The target is DnaJ homolog subfamily C member 13 from Culex pipiens.

Target sequence: MASATAASAASGARENVDLECFLVTKHSWKGKYKRIFSIGSTGVSTYNLDKFDLTNRWQYNEVVSVLPNKSGNTAYEFVLNLRKDKKVDTIKLSSEYRSEILTSLLKYYKEFSDKPKHITVRTGSA

Starting nanobody (VHH), numbered sequentially along the chain: QVQLVESGGGLVQAEGSLRLSCLVSGDTFSRSFVGWYRQAPGKQREFVARIVLDEYTKYADSVRGRFTISKDNSKKTLYLQMGSLQPEDTAVYYCRLGQSASYWGQGTQVTVSS

Predicted structure:
Amino acid sequence: MASATAASAASGARENVDLECFLVTKHSWKGKYKRIFSIGSTGVSTYNLDKFDLTNRWQYNEVVSVLPNKSGNTAYEFVLNLRKDKKVDTIKLSSEYRSEILTSLLKYYKEFSDKPKHITVRTGSA
Amino acid sequence: QVQLVESGGGLVQAEGSLRLSCLVSGDTFSRSFVGWYRQAPGKQREFVARIVLDEYTKYADSVRGRFTISKDNSKKTLYLQMGSLQPEDTAVYYCRLGQSASYWGQGTQVTVSS
Repeated sequence: MASATAASAASGARENVDLECFLVTKHSWKGKYKRIFSIGSTGVSTYNLDKFDLTNRWQYNEVVSVLPNKSGNTAYEFVLNLRKDKKVDTIKLSSEYRSEILTSLLKYYKEFSDKPKHITVRTGSA
Repeated sequence: QVQLVESGGGLVQAEGSLRLSCLVSGDTFSRSFVGWYRQAPGKQREFVARIVLDEYTKYADSVRGRFTISKDNSKKTLYLQMGSLQPEDTAVYYCRLGQSASYWGQGTQVTVSS
């Protein structure tokens, strides 16, 4: 019940507010899926385009690295490496907004992470 | 930090039209989930319309075909064009930024007389 805590702000410590969204393609062994990639106040999220249902969410302290793929045919691709409960997952995404995504992720990570870990975010110098 | 201010509400006769505006402070407006909710007296707040990335929209079934959500990124303003208004559309309309937890405005009253 987000409206009960404040007119203009989330509860802060526990709730994620989606701040900046981008269209991405998620690449998996089953196929390629369009998603909304959201950078928020506590971490990152992905949503489907159909009903805007949440498909994945990770807190900033679960993000290990976000790295562009620099190979020729992968110019729009980037890899999100995640750790949750000692499990490491790799998510491959692509977007024409790759540079903006990486820049915004670094901006909001620095702004909202209380105790930033050694996250590696490389922005699109190619 | 983020503030949302709704305007454009008022009293309108059934079958009339009204355009609501929501001014969003801050620099995240253009790429955020932004939308409208409403709350009639004695009822729970309900979803009306949402837009993300300027093109991906969703409407509640009760307003589909009658209401249109749009935005102007240069003015950081979200709009709701309401047509064919009925008394059951009477409510306080709230602007929302975010999909899960969110920022809310204070609301603007829309009253549709029969």

All structures and effects on binding described here are computed predictions, and none has been measured in a laboratory.

The first mutant carries p.Tyr56Arg in the binder's CDR2, where the tyrosine lies against target Leu23, Leu49 and Phe52. Predicted affinity falls, and the starting nanobody remains the reference, the best design so far. Arginine still reaches Leu49 and Phe52 but loses Leu23. A flexible, charged side chain probably covers this hydrophobic patch less well than a broad aromatic ring.

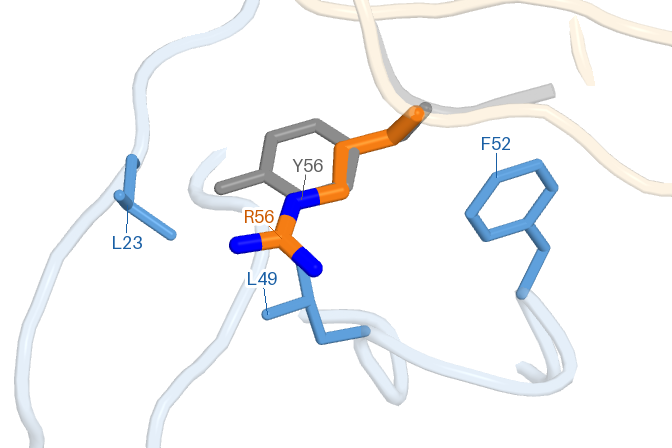
The p.Tyr56Arg site, with the old side chain in gray, the new one in orange, and target Leu23, Leu49 and Phe52 in blue. In every panel, a dashed line is a polar contact in that particular model; only those that persist from model to model count as bonds in the text.

In CDR1, p.Arg31Gln replaces an arginine that rests against target Glu20, Phe22 and Tyr97 and shares a backbone-to-backbone hydrogen bond with Cys21. The mutant ranks far worse and is dropped. It cannot be placed reliably on the target, so its contacts are uncertain. Glutamine is shorter and neutral, which suggests that reach, positive charge or both matter beside this acidic and aromatic surface.

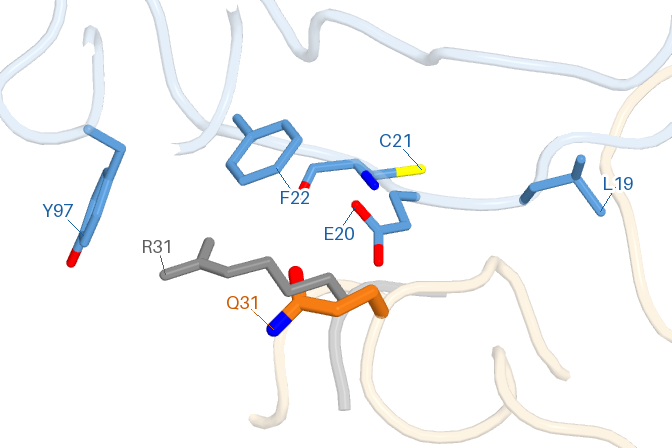
The p.Arg31Gln substitution beside target Leu19, Glu20, Cys21, Phe22 and Tyr97.

The next mutant combines p.Ser32Ala in CDR1 with p.Lys58Leu in CDR2. The serine hydrogen-bonds to the backbone of target Leu19, while the lysine only grazes target Lys51 and Phe52. Predicted affinity rises, and the double mutant becomes the reference. Ala32 keeps just a light contact with Leu19, and binder Gln99 loses a backbone hydrogen bond to target Asp18, but Leu58 settles against Lys51 and Phe52. Better nonpolar packing and the removal of a like charge near Lys51 are plausible reasons, although the effects of the two substitutions cannot be separated.

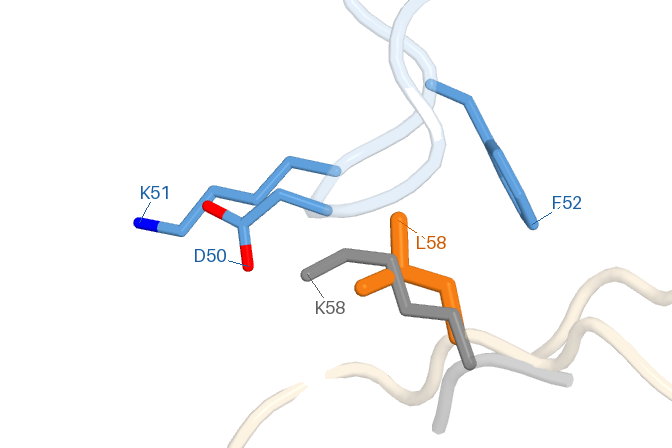
The p.Lys58Leu substitution with target Asp50, Lys51 and Phe52.

Another pair joins p.Phe33Leu in CDR1 to p.Ser100Ala in CDR3. The phenylalanine sits among target Cys21, Ile36, Tyr47 and Phe52, and the serine brushes target Asn16, Asp18 and Arg57. Together the changes are expected to reduce affinity greatly, and neither is kept. Leu33 makes only glancing contact with target Asp18 and Cys21, as does Ala100 with Asn16. Withdrawing the ring from a hydrophobic cluster seems the likelier cause, but the missing hydroxyl may contribute.

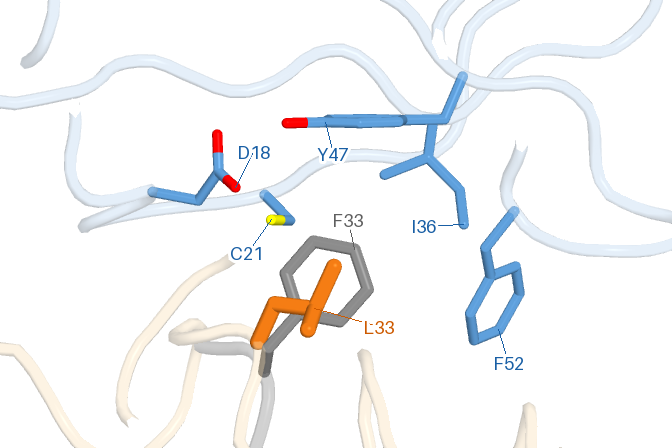
The p.Phe33Leu substitution among target Asp18, Cys21, Ile36, Tyr47 and Phe52.

With p.Glu55Val, a CDR2 glutamate that has no lasting contact with the target gives way to a small, branched hydrophobic residue. Predicted affinity is essentially unchanged, and the reference keeps glutamate. Valine does not engage the target either, which probably explains why the loss of charge matters so little.

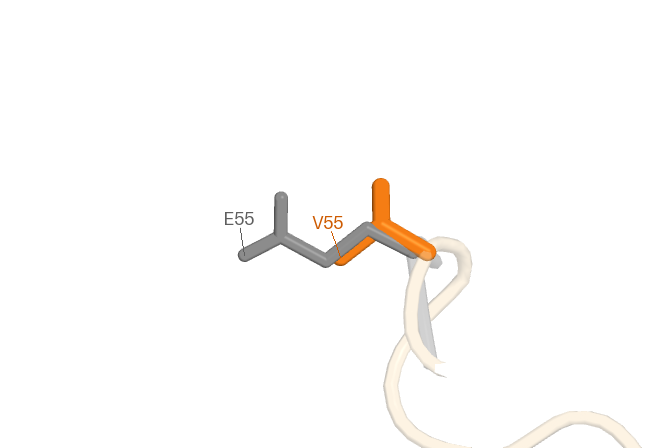
The p.Glu55Val site, with no target residue near enough to be drawn.

The substitution p.Arg31Val removes the CDR1 arginine that spans target Glu20, Phe22 and Tyr97 and hydrogen-bonds to the Cys21 backbone. Predicted affinity falls steeply, so arginine stays. Valine makes no persistent contact, and the binder shifts. New contacts form, including binder Ser30 with target Leu19, but binder Phe33 parts from target Phe52 and binder Leu53 from target Phe22. The arginine thus appears to help position both CDR1 and CDR2 on the target.

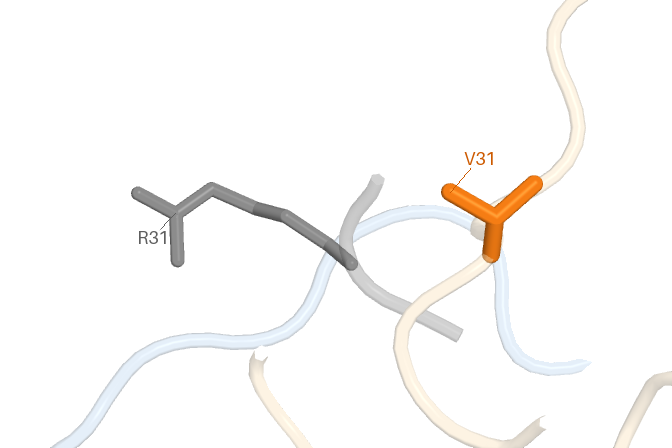
The p.Arg31Val site, with the old binder laid onto the new pose and no target residue close enough to show.

In CDR2, p.Leu58Pro alters the leucine that lies on target Lys51 and Phe52. This mutant ranks worse and is set aside. Proline retains only Phe52. Farther away, binder Val52 loses contact with target Cys21, and the backbone hydrogen bond between binder Ala101 and target Asn16 disappears. Proline's shorter reach and its constraint on the backbone could each be responsible.

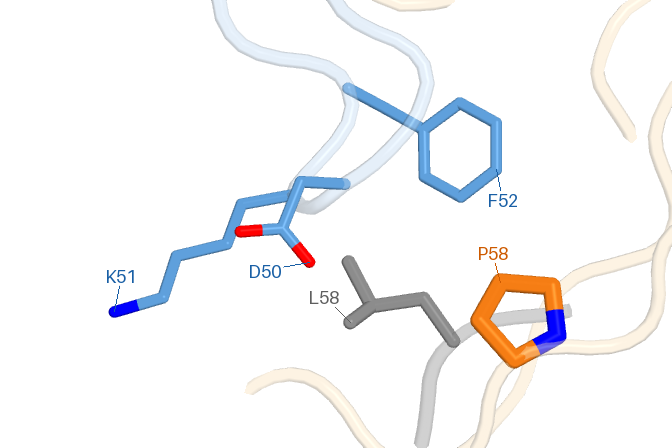
The p.Leu58Pro substitution next to target Asp50, Lys51 and Phe52.

The mutant p.Val34Leu enlarges a CDR1 residue that makes no regular contact with the target. It ranks better and becomes the reference, adding Leu34 to Ala32 and Leu58. Leucine also stays clear of the target, so the contacts do not explain the gain. This position usually faces the nanobody core, where a larger side chain might adjust the support for neighboring Phe33.

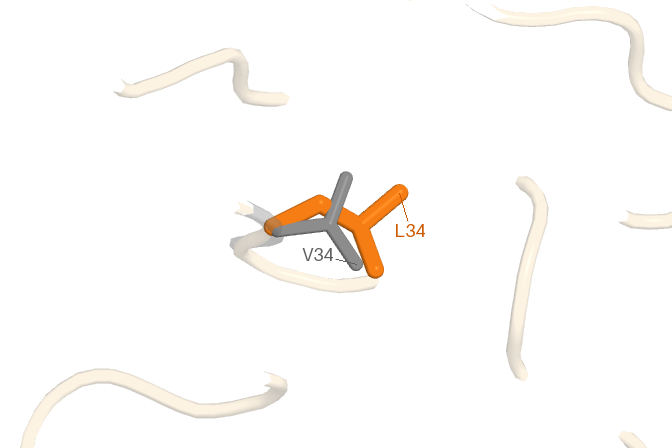
The p.Val34Leu site, with the old binder superimposed on the new pose and no target residue within drawing range.

In CDR3, p.Ser102Asn replaces a serine that likewise has no stable partner on the target. The change is expected to reduce affinity and is not carried forward. Asparagine skims target Glu15, while the adjacent binder Ala101 loses its backbone hydrogen bond to target Asn16. The larger side chain may disturb the loop while offering little in return.

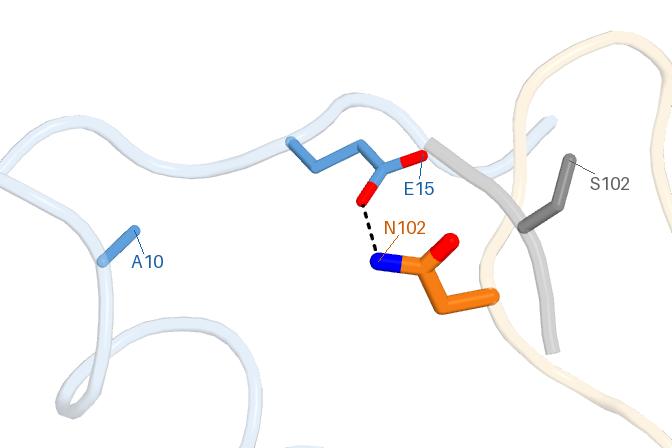
The p.Ser102Asn substitution near target Ala10 and Glu15.

The CDR2 substitution p.Arg50Asn shortens and neutralizes a side chain that leans on target Phe52. The mutant ranks about level with the reference, which stays as it is. Asparagine maintains the contact with Phe52, so neither the charge nor the full length of arginine seems necessary here.

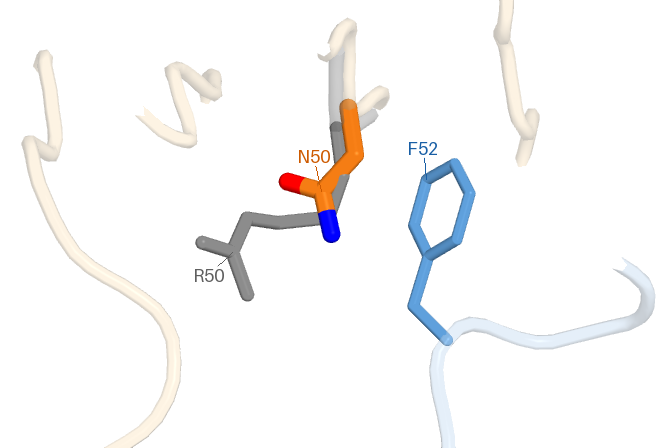
The p.Arg50Asn substitution beside target Phe52.

With p.Ser102Gly, the CDR3 serine that lacks a lasting target contact loses its side chain altogether. Predicted affinity rises, and Gly102 joins the reference. The binder shifts, the glycine lightly touches target Ser8 and Val17, and binder Ser100 gives up hydrogen bonds to target Asp18. These contacts alone do not account for the gain. Glycine's small size and backbone freedom may allow the loop a more comfortable fit.

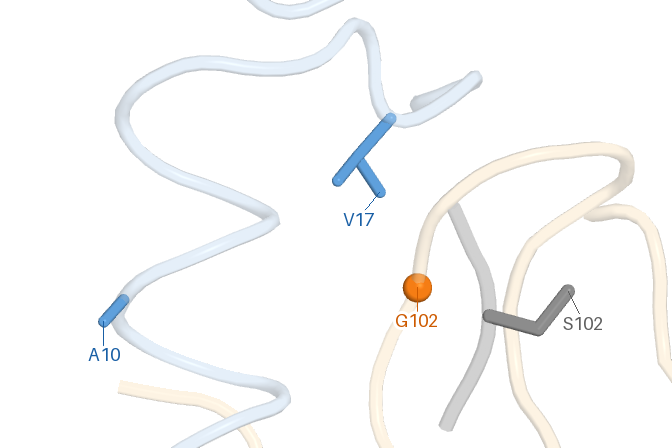
The p.Ser102Gly substitution with target Ala10 and Val17.

The mutant p.Leu53Ala trims a CDR2 leucine that lies along the target strand at Cys21, Phe22 and Leu23. It ranks far worse, and leucine is retained. Alanine manages only a faint contact with Cys21, and binder Ser100 and Ala101 lose their hydrogen bonds to the backbone of target Asn16. A methyl group is probably too small to cover this nonpolar stretch.

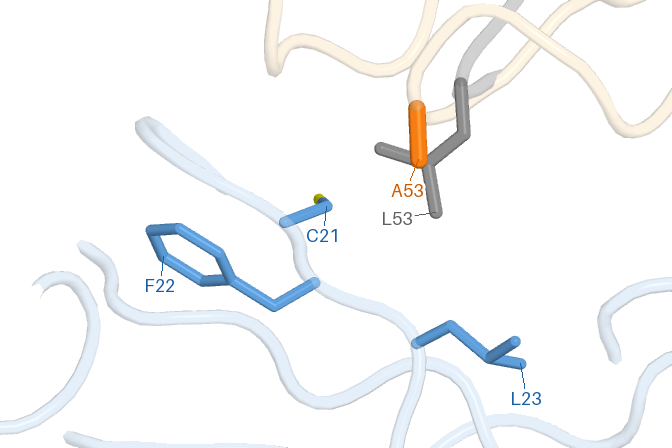
The p.Leu53Ala substitution against target Cys21, Phe22 and Leu23.

In p.Gly102Gln, a long polar side chain is added where the CDR3 glycine just reaches target Ser8 and Val17. A large fall in predicted affinity follows, and the reference is unchanged. The binder moves, and glutamine merely grazes target Glu15. Since asparagine also ranks below serine, and serine below glycine, the position appears to favor minimal bulk or a flexible backbone.

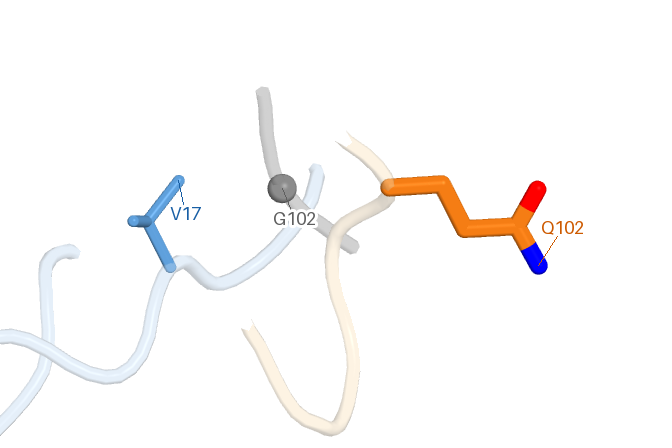
The p.Gly102Gln substitution near target Val17.

The substitution p.Leu53Tyr puts an aromatic ring in place of the CDR2 leucine that covers target Cys21, Phe22 and Leu23. It is expected to reduce affinity sharply and is discarded. Tyrosine touches the same residues and even adds hydrogen bonds to the backbones of Cys21 and Leu23. However, the binder shifts: its Arg31 loses a hydrogen bond to target Cys21, its Val52 leaves that cysteine, and its Ala101 no longer bonds to target Asn16. Taken with the alanine mutant, this suggests a site suited to leucine's size, where extra local bonds cannot repay disruption elsewhere.

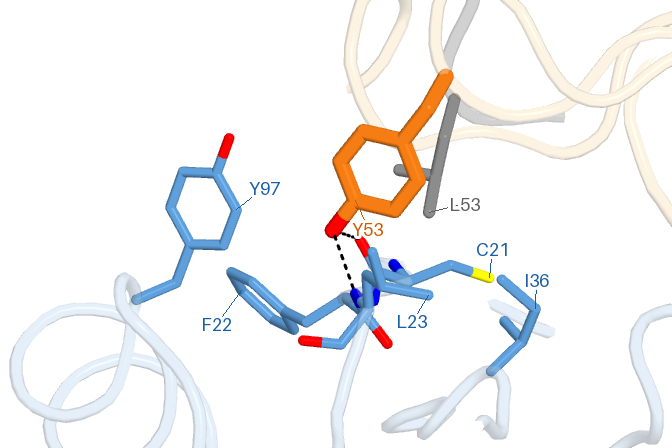
The p.Leu53Tyr substitution with target Cys21, Phe22, Leu23, Ile36 and Tyr97.

In CDR1, p.Thr28Val exchanges a hydroxyl for a methyl group on a residue that rests against target Leu19. Predicted affinity holds roughly steady, and threonine remains in the reference. Valine makes light contacts with target Leu19, Glu20 and Tyr108. The two side chains have similar shapes, and the hydroxyl seems to matter little.

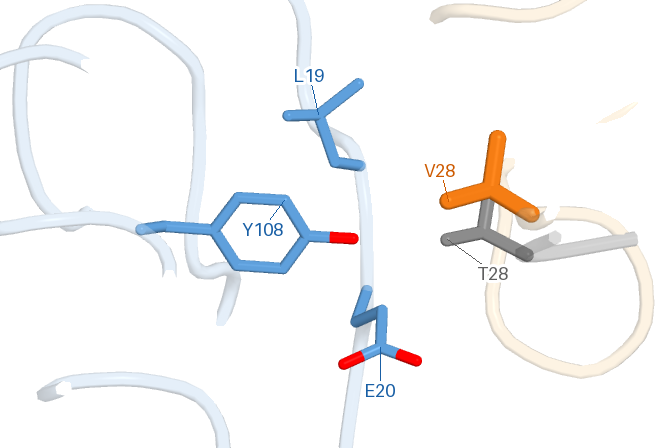
The p.Thr28Val substitution beside target Leu19, Glu20 and Tyr108.

The mutant p.Arg31Ile places a branched hydrocarbon where the CDR1 arginine meets target Glu20, Phe22 and Tyr97 and bonds to the Cys21 backbone. It ranks far worse than the reference and is not adopted. Isoleucine preserves the Glu20 contact and the backbone pairing with Cys21, but loses both aromatic partners and the additional hydrogen bond to Cys21. Hydrophobic bulk apparently cannot replace arginine's length and guanidinium group.

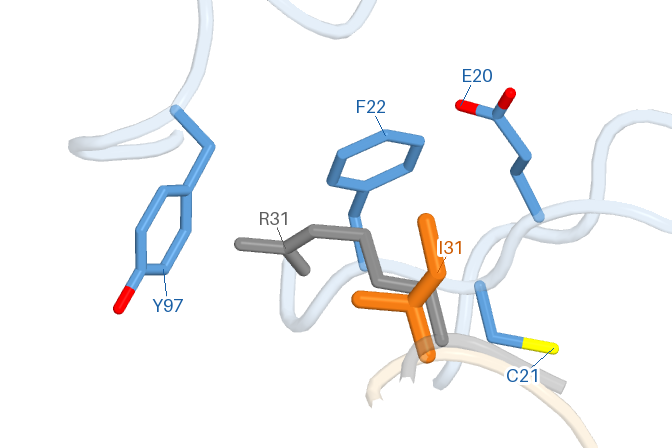
The p.Arg31Ile substitution with target Glu20, Cys21, Phe22 and Tyr97.

At the same position, p.Arg31Asp reverses the charge of the residue facing target Glu20, Cys21, Phe22 and Tyr97. Predicted affinity falls a long way, and the reference again keeps arginine. Aspartate holds the backbone pairing with Cys21 but misses the aromatic rings and brings a negative charge close to Glu20, and the binder shifts. Repulsion probably adds to the penalty, yet the neutral replacements also fare very poorly, so the common cause is more likely the loss of arginine's own interactions.

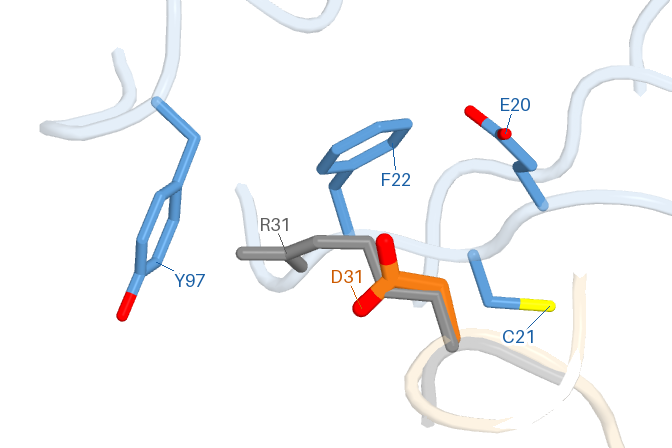
The p.Arg31Asp substitution facing target Glu20, Cys21, Phe22 and Tyr97.

In CDR3, p.Gln99Leu replaces a glutamine that lies against target Tyr47 and hydrogen-bonds to the backbone of target Phe52. The substitution is expected to enhance affinity and enters the reference. Leucine keeps the Tyr47 contact without the hydrogen bond, and binder Ser100 and Ala101 lose their bonds to target Asn16. A nonpolar side chain may suit the tyrosine ring better and cost less to remove from water, although no new contact accounts for the gain.

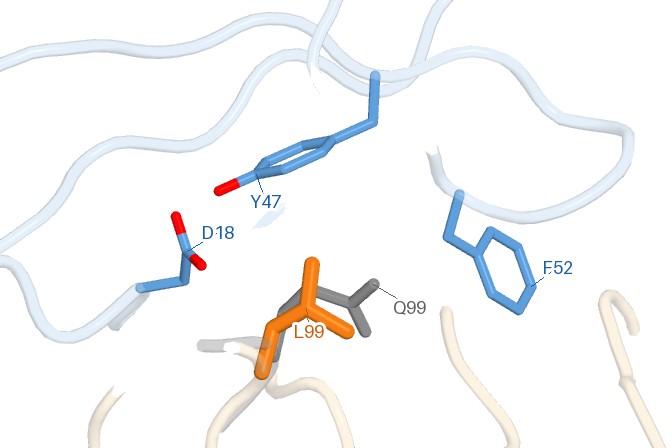
The p.Gln99Leu substitution among target Asp18, Tyr47 and Phe52.

The best design overall carries p.Ser32Ala, p.Val34Leu, p.Lys58Leu, p.Gln99Leu and p.Ser102Gly. It ranks far better than the starting nanobody, and its interface is predicted with confidence.

Final sequence: QVQLVESGGGLVQAEGSLRLSCLVSGDTFSRAFLGWYRQAPGKQREFVARIVLDEYTLYADSVRGRFTISKDNSKKTLYLQMGSLQPEDTAVYYCRLGLSAGYWGQGTQVTVSS

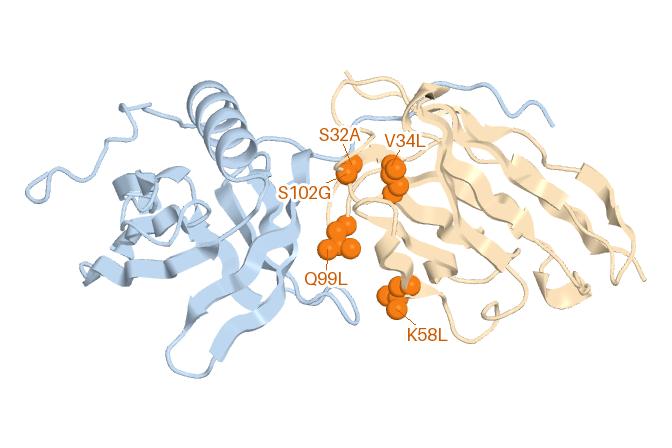
The whole final complex, with the target in pale blue, the binder in pale orange and the side chains that differ from the start as orange spheres.

The predictions favor a binder that fits closely along the target strand from Leu19 to Leu23 and covers the nearby hydrophobic surface of Ile36, Tyr47, Leu49 and Phe52. Binder position 31 calls for arginine, which pairs with the backbone of target Cys21 while reaching acidic and aromatic neighbors. Position 53 prefers leucine to either alanine or tyrosine. Aromatic rings at binder positions 33 and 56 cover the hydrophobic surface, though the evidence for Phe33 comes from a double mutant.

Around this center, the predictions favor leucine at binder positions 34 and 99, glycine at 102, and Ala32 together with Leu58. Positions 28, 50 and 55 tolerate the one replacement tried at each. The changes to avoid are replacing Arg31, markedly shrinking or enlarging Leu53, and introducing arginine at 56, proline at 58 or an amide side chain at 102. Hydrogen bonds alone are a poor guide to predicted affinity here, since several better-ranked mutants give some up, and side-chain size and fit appear to count for more.